Scientist: The target is a Phytophthora protein containing a Crinkler effector N-terminal domain, and the binder is a nanobody, numbered sequentially along its chain rather than by an antibody scheme.

Target sequence: MVKLFCAIVGVAGSAFPVDIDPDQLVGDLKDAIKGENPATITCDAKDLQVFLAKMEGSAWLDGAGAAAVALDERGHPQGFVQMDPTLWIKNPKHFGDNFQPGEGQVHVLVVVPGHVRVDIGGTASRALKYKLPGRSLIVC

Starting nanobody: QVQLQESGGGLVQPGGSLRLSCAASGDIFGIVLMGWYRQSPGKQRELVATITSKGYTSHVYSVKGRFTISRENAKNAWYLQMNSLKPEDTGVYYCHARKPRGPPSWGQGTQVTVSS

Structure prediction before any mutation:
């Protein structure tokens, strides 16, 4: 078992821990991420995109670094390696066999595809009538 | 030991379709990853598509939108629907299964030939 700290891109808040076996698949990690956030992530776990929370050749992000990550026009965090849900967590493309989490690190960036921006300029103001905790509405 | 049996290969014209089937038997408990590889003449065996026991899928870029992997849990079988076939898809297709710790299991292969 290892503890991976995950952060949802574009959602205010702290990284959250997920306990996972390195001999499990990344698809199992997506299920666990949704399980830790059932009120915030309303789509199927299969629709989540997960990325290593470091750029190639760099250190793992910290909480401030993860909070600063932005999505490009296509909904992708630039410079981060996407994890494949059909590969092992311990795969060399991901964490490797002997990964040890360090204090203050963030390990996984989570992207919810189809993040819906509510247009406040028109009658879409009705969406603002449904104020939700945590600011951003994550809609799959 | 896991025994894998492929079926559904054959000769097809470009733009045609085939559906490959793989049936698993024997020591099938603990299989978490299933898939298809292919090998063209003179090339290494390459991954085509995978599916997990929980239904996550992955397809190599060259087949995305054309090939779809699926699984039928009740039959311990998985399938590769191949549409819009191209001559470059020609090769021997192997089904494949893995457990969390251990070597992959392979079928014998089924020939797919895409030719005018």
């Amino acid at each position: 078992m290892v503890k991976l700290f995950c952060a949802i891109v574009g959602v205010a808040g702290s990284a959250f821990p997920v306990d996972i076996d390195p001999d499990q698949l990344v698809g199992d990690l997506k299920d666990a991420i949704k399980g830790e956030n059932p009120a915030t992530i309303t789509c199927d776990a299969k629709d989540l995109q997960v990325f290593l929370a470091k750029m190639e050749g760099s250190a793992w992000l910290d909480g401030a670094g993860a909070a600063a990550v932005a999505l490009d026009e296509r909904g992708h965090p630039q410079g981060f390696v996407q994890m494949d849900p059909t590969l092992w967590i311990k795969n060399p493309k991901h964490f490797g066999d002997n990964f040890q989490p360090g204090e203050g690190q963030v390990h996984v960036l989570v992207v919810v595809p189809g993040h819906v921006r509510v247009d406040i300029g028109g009658t879409a103001s009705r969406a603002l009538k449904y104020k939700l905790p945590g600011r951003s509405l994550i809609v799959c | 030991q896991v025994q894998l049996q492929e079926s559904g290969g054959g000769l097809v014209q470009p733009g045609g379709s085939l559906r490959l089937s793989c049936a698993a038997s024997g020591d099938i408990f603990g299989i978490v990853l299933m898939g298809w590889y292919r090998q063209s003449p003179g090339k290494q065996r390459e991954l085509v598509a995978t599916i997990t026991s929980k239904g996550y899928t992955s397809h190599v870029y060259s087949v995305k939108g054309r090939f779809t992997i699926s699984r039928e849990n009740a039959k311990n079988a998985w399938y590769l629907q191949m549409n819009s076939l191209k001559p470059e898809d020609t090769g021997v297709y192997y089904c494949h299964a893995r457990k969390p710790r251990g070597p992959p299991s392979w079928g014998q292969g089924t020939q797919v030939t895409v030719s005018s």

Where does the nanobody sit?

Colleague: On a patch of loops and helices. The target offers acidic D23, D28, D31 and D84, basic K30 and K46, and uncharged L25, G27, P85, T86 and W88. The nanobody's CDR2 covers much of this, with CDR1 near T86 and W88, and CDR3 near D23 and W88. All the structures and effects on binding here are computed predictions, not laboratory measurements.

Scientist: Were the binder to carry K54R/G55D, how would it fare against the starting design?

Colleague: Likely better, so this mutant becomes the baseline. In CDR2, R54 keeps the lysine's salt bridges to target D28 and D31 and also rests against D31. Where G55 only grazes target K46, D55 makes a backbone hydrogen bond to it. Binder R101 adds a salt bridge to target D21. Either edit could account for the gain.

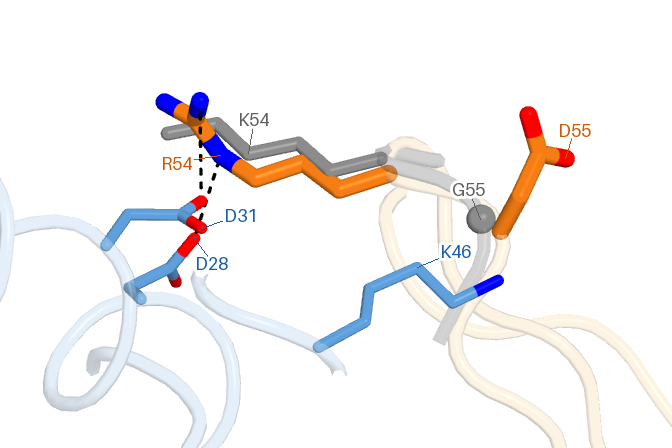
K54R/G55D beside target D28, D31 and K46, with old side chains gray, new ones orange and target residues blue. In every panel, a dashed line is a polar contact in that particular model; the description keeps to bonds found in a majority of the models.

Scientist: How does R54S/R101Y stack up against that baseline?

Colleague: Far behind it in the predictions. Binder R54 pairs with target D28 and D31, and R101 in CDR3 with D21 and D23. The mutant has no reliable placement, plausibly because two positive charges facing acidic residues disappear together.

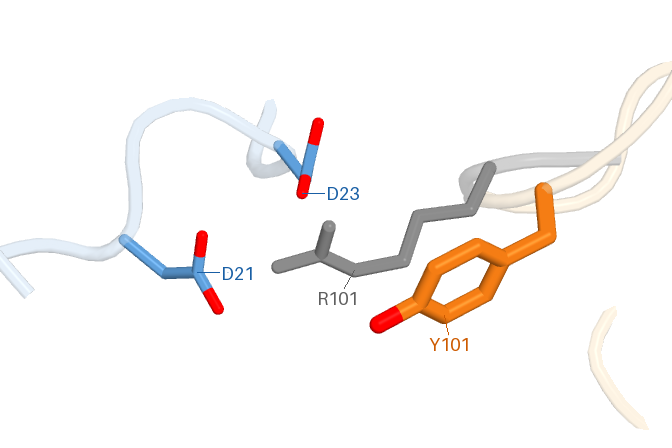
R101Y overlaid on the baseline pose, near target D21 and D23.

Scientist: If we make I28T/F29S/V32A, do we lose affinity?

Colleague: Yes, predicted affinity falls sharply. In CDR1, positions 28 and 29 make no lasting contact before or after. V32 nestles against target L25 and W88, whereas alanine only brushes L25, and binder T50 loses its hydrogen bond to target T86. Reduced hydrophobic contact is a reasonable suspect, though V32A isn't isolated.

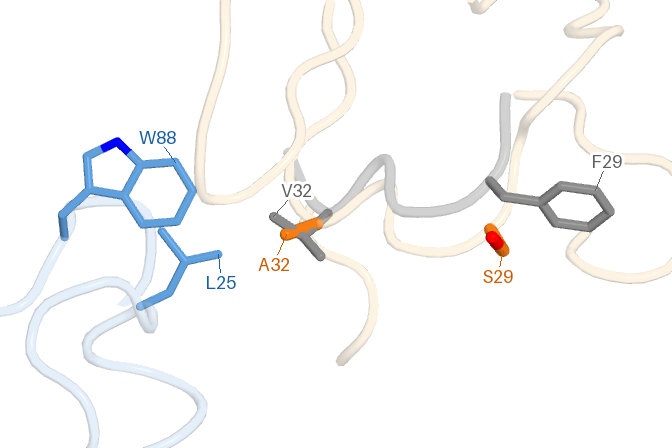
V32A and F29S, with target L25 and W88.

Scientist: What's the likely effect of R54I/Y56F/K99R?

Colleague: Likely a large loss, with no dependable bound structure. Isoleucine cannot make R54's salt bridges. Binder Y56 lies against target G27, K30, K46 and P85 and hydrogen-bonds to D31, and phenylalanine lacks its hydroxyl. K99 in CDR3 only skims target W88, so I suspect the CDR2 edits more.

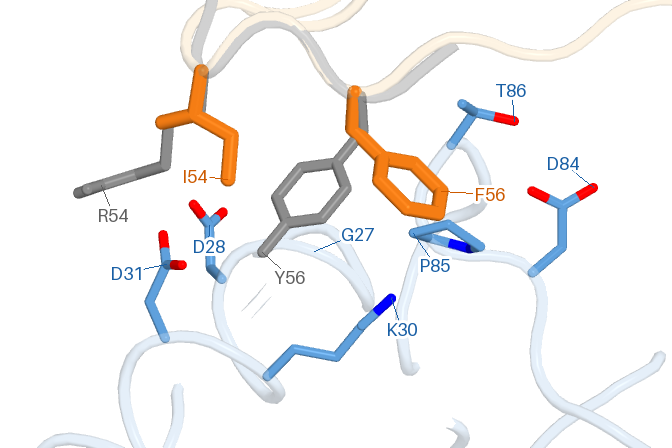
Y56F and R54I overlaid on the baseline pose, among target G27, D28, K30, D31 and D84 to T86.

Scientist: How would the binder fare with L33K?

Colleague: Likely far worse than the baseline. L33 in CDR1 leans on target T86, and with lysine there the complex becomes uncertain. A long, charged side chain may be hard to accommodate where it is partly shielded from water.

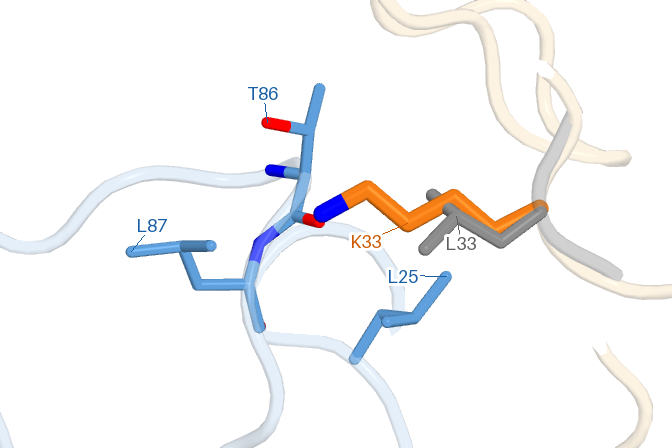
L33K overlaid on the baseline pose, near target L25, T86 and L87.

Scientist: How does F29S/L33A/P100R compare?

Colleague: It is predicted to come out ahead, and becomes the baseline. In CDR3, P100 only grazes target D23 and W88, while R100 hydrogen-bonds to the D23 backbone. A33 gives up the contact with target T86, and S29 stays off the interface, so leucine at 33 looks dispensable in this combination.

CDR2 adjusts too. Binder T50 trades its hydrogen bond to target T86 for packing, and Y56 settles against target D31. R54 loses target D28 but gains a backbone hydrogen bond to K46 as D55 loses its own. Arginine at 100 suits the acidic surroundings, but no edit can take sole credit.

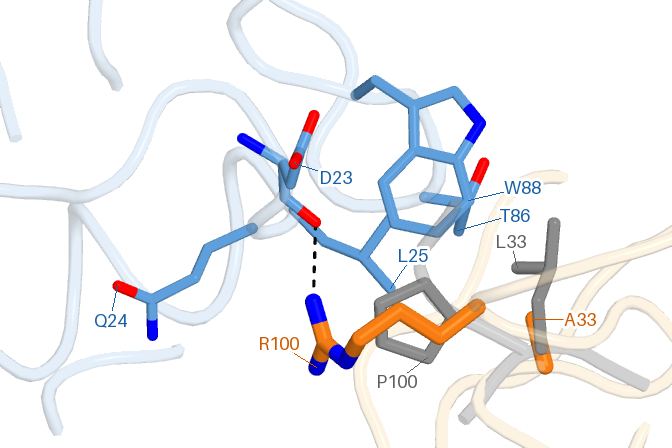
P100R and L33A, with target D23, Q24, L25, T86 and W88.

Scientist: Does S58A/R98F cost us affinity?

Colleague: Yes, a great deal is expected to go, and no convincing pose emerges. S58 in CDR2 hydrogen-bonds to target D84 and touches T86. R98 in CDR3 hydrogen-bonds to the target's T86 backbone and lies against W88. Neither new side chain can donate a hydrogen bond, which may loosen the hold on this loop.

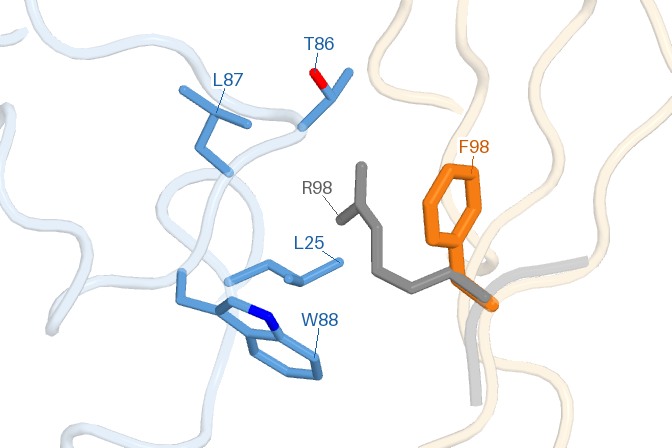
R98F overlaid on the baseline pose, near target L25, T86, L87 and W88.

Scientist: What should we expect from R54K/S58A?

Colleague: Likely a loss in binding. K54 keeps the arginine's links to target D31 and K46 and even recovers the D28 salt bridge. A58 still touches target T86 but loses the hydrogen bond to D84. That points toward the missing hydroxyl, though the lysine may contribute.

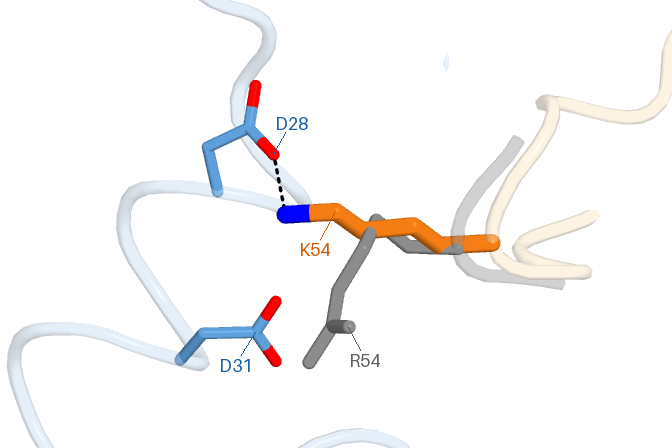
R54K beside target D28 and D31.

Scientist: Were the binder to carry D55G/S58Y/R101G, how would it do?

Colleague: Likely far worse, and its placement is unresolved. In this baseline, binder D55 just brushes target K46 and R101 has no stable partner. S58 has the clearest role, and tyrosine may be too long to put its hydroxyl where serine meets target D84.

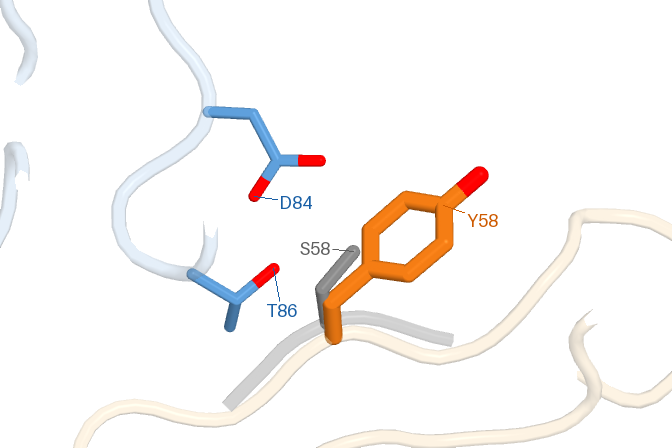
S58Y with target D84 and T86.

Scientist: Where does T57S/S58G stand against the baseline?

Colleague: Far behind, as modelled, with no trustworthy complex. Binder T57 is only lightly in touch with target P85 and T86. Glycine at 58 removes the side chain that meets target D84 and T86, and may also make CDR2 floppier.

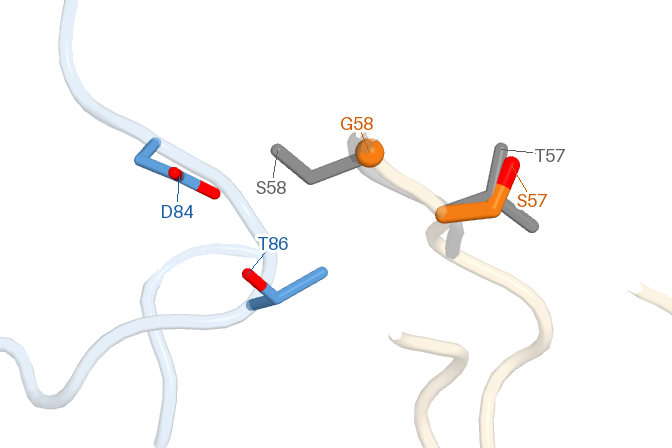
S58G and T57S overlaid on the baseline pose, near target D84 and T86.

Scientist: If we make T52S/Y56W, does affinity drop?

Colleague: Yes, steeply in the prediction, and the pose is uncertain. T52 in CDR2 fits against target L25 and T86, and serine lacks its methyl group. Y56 here hydrogen-bonds to the target's G27 backbone and to D31, which tryptophan's larger ring may not reproduce. This mutant can't separate the two effects.

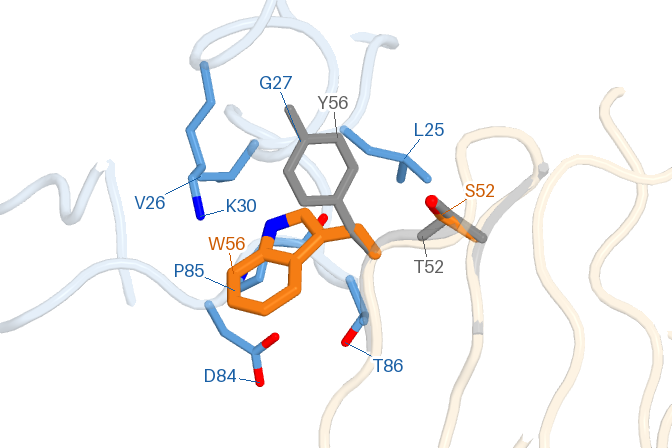
Y56W and T52S overlaid on the baseline pose, among target L25 to G27, K30 and D84 to T86.

Scientist: What's the likely effect of Y56I/S58G?

Colleague: Likely a heavy loss, with no settled binding mode. Isoleucine has neither tyrosine's flat ring nor its hydroxyl, and glycine has no side chain to offer target D84. Together they probably strip CDR2 of much of its grip.

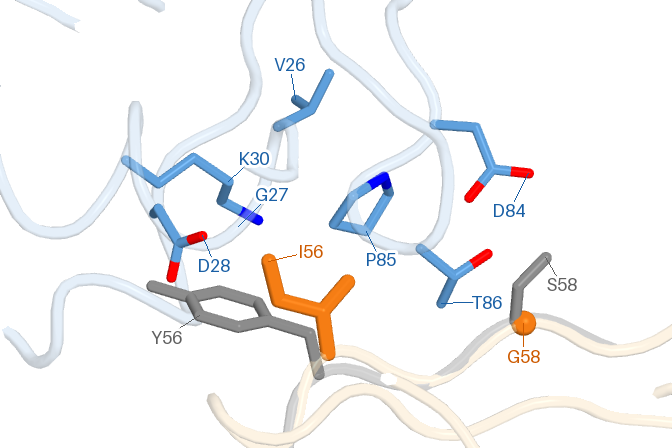
Y56I and S58G overlaid on the baseline pose, among target V26 to D28, K30 and D84 to T86.

Scientist: How would a binder with D55E/Y56L fare?

Colleague: Likely far worse, and it cannot be placed with confidence. Glutamate keeps the charge at a position that hardly meets target K46. Leucine is hydrophobic but cannot replace Y56's hydrogen bonds to target G27 and D31, making it the likelier cause.

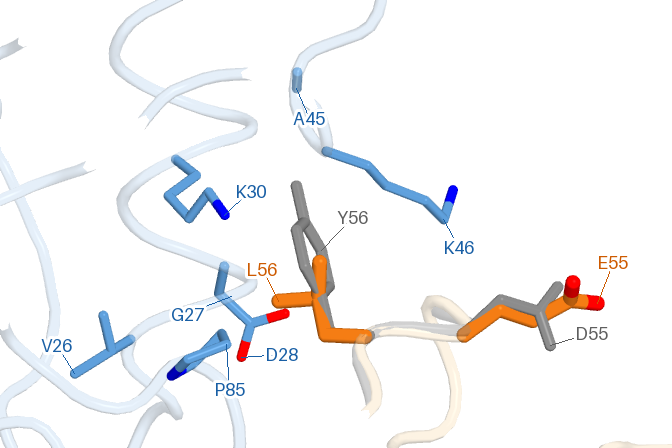
Y56L and D55E overlaid on the baseline pose, among target V26 to D28, K30, A45, K46 and P85.

Scientist: How does R54W/S58L/R98V measure up?

Colleague: It is predicted to trail badly, without a credible pose. The original side chains make polar links to target D31, D84 and the T86 backbone, respectively. Hydrophobic replacements could leave those groups covered but unpartnered.

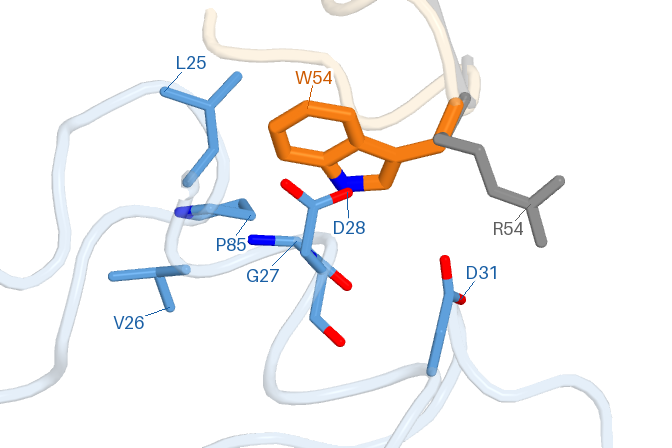
R54W overlaid on the baseline pose, near target L25 to D28, D31 and P85.

Scientist: Do we lose affinity with G102E?

Colleague: No, we are predicted to gain it, and this becomes the baseline. Neither glycine nor glutamate at this CDR3 position holds a contact with the target. However, binder R100 gains a salt bridge to target D21 and rests on W88, and binder V32 gains contact with target L25, while Y56 packs less against target D31. Replacing a flexible glycine may favor a useful loop shape, but that is an inference.

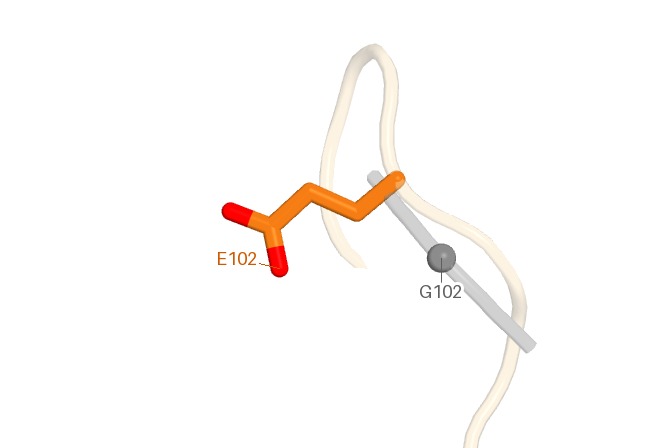
G102E, with no target residue close enough to be drawn.

Scientist: What is Y56W likely to do by itself?

Colleague: Likely cause a large loss in binding. Tryptophan keeps tyrosine's contacts with target G27, K30, K46 and P85, but the hydrogen bond to D31 disappears. An aromatic surface alone seems insufficient here.

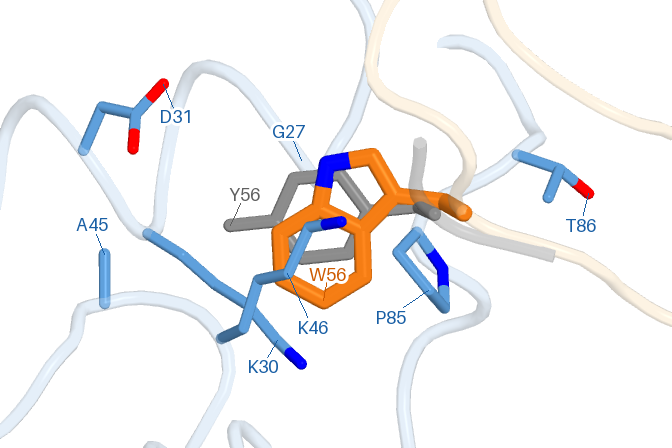
Y56W among target G27, K30, D31, A45, K46, P85 and T86.

Scientist: And how would the binder fare with T52S alone?

Colleague: Likely worse than the baseline. Threonine sits snugly against target L25 and T86, whereas serine scarcely reaches either. Both have a hydroxyl, so the methyl group probably supplies the fit.

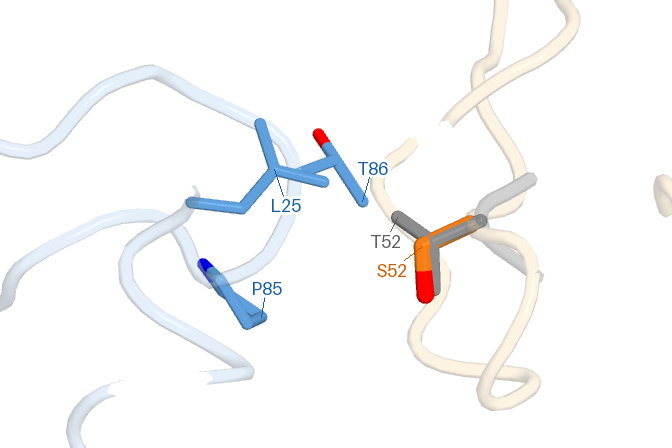
T52S with target L25, P85 and T86.

Scientist: How does K99I stack up?

Colleague: Far behind in predicted binding. Binder K99 only skims target W88, and isoleucine has no lasting contact. That small difference doesn't explain the size of the loss. Elsewhere, binder S58 loses its hydrogen bond to target D84 and R100 leaves W88, suggesting an indirect effect through the loops.

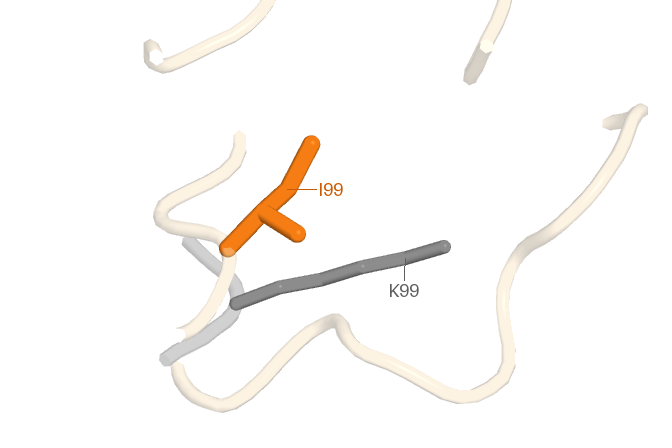
K99I, with no target residue close enough to be drawn.

Scientist: Which design comes out best overall?

Colleague: The one carrying F29S/L33A/K54R/G55D/P100R/G102E. It is predicted to bind far better than the start, with a confidently modelled interface.

Final nanobody: QVQLQESGGGLVQPGGSLRLSCAASGDISGIVAMGWYRQSPGKQRELVATITSRDYTSHVYSVKGRFTISRENAKNAWYLQMNSLKPEDTGVYYCHARKRREPPSWGQGTQVTVSS

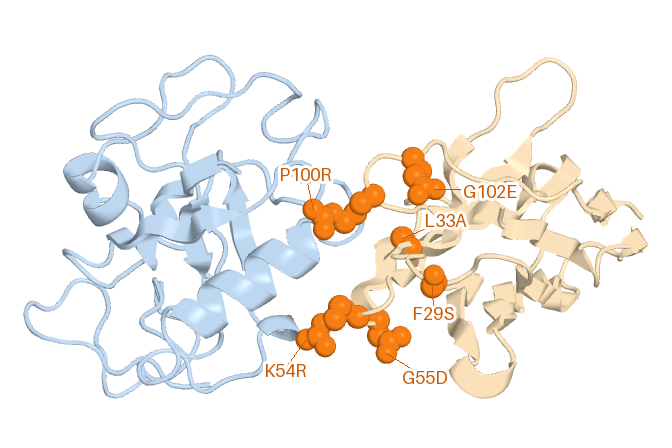
The final complex, with the target pale blue, the binder pale orange and side chains that differ from the start as orange spheres.

Scientist: So what does this target want from a binder?

Colleague: The predictions favor a closely fitted CDR2. That means tyrosine at 56, packing while hydrogen-bonding to target D31, and threonine at 52 against target L25 and T86, both supported by single edits. Combined edits also favor serine at 58 for target D84 and a positive charge at 54 for target D31. Binder T50 adds packing on target T86, and V32 covers target L25 and W88.

In CDR3, the favored design has R98 at the target's T86 backbone and W88, R100 at D21 and W88, and R101 at D21 and D23. Binder K99 and E102 appear to help indirectly. The predictions argue against lysine at 33, isoleucine at 99, shrinking 32 or 52, replacing Y56 or S58, and swapping the polar anchors for hydrophobic bulk.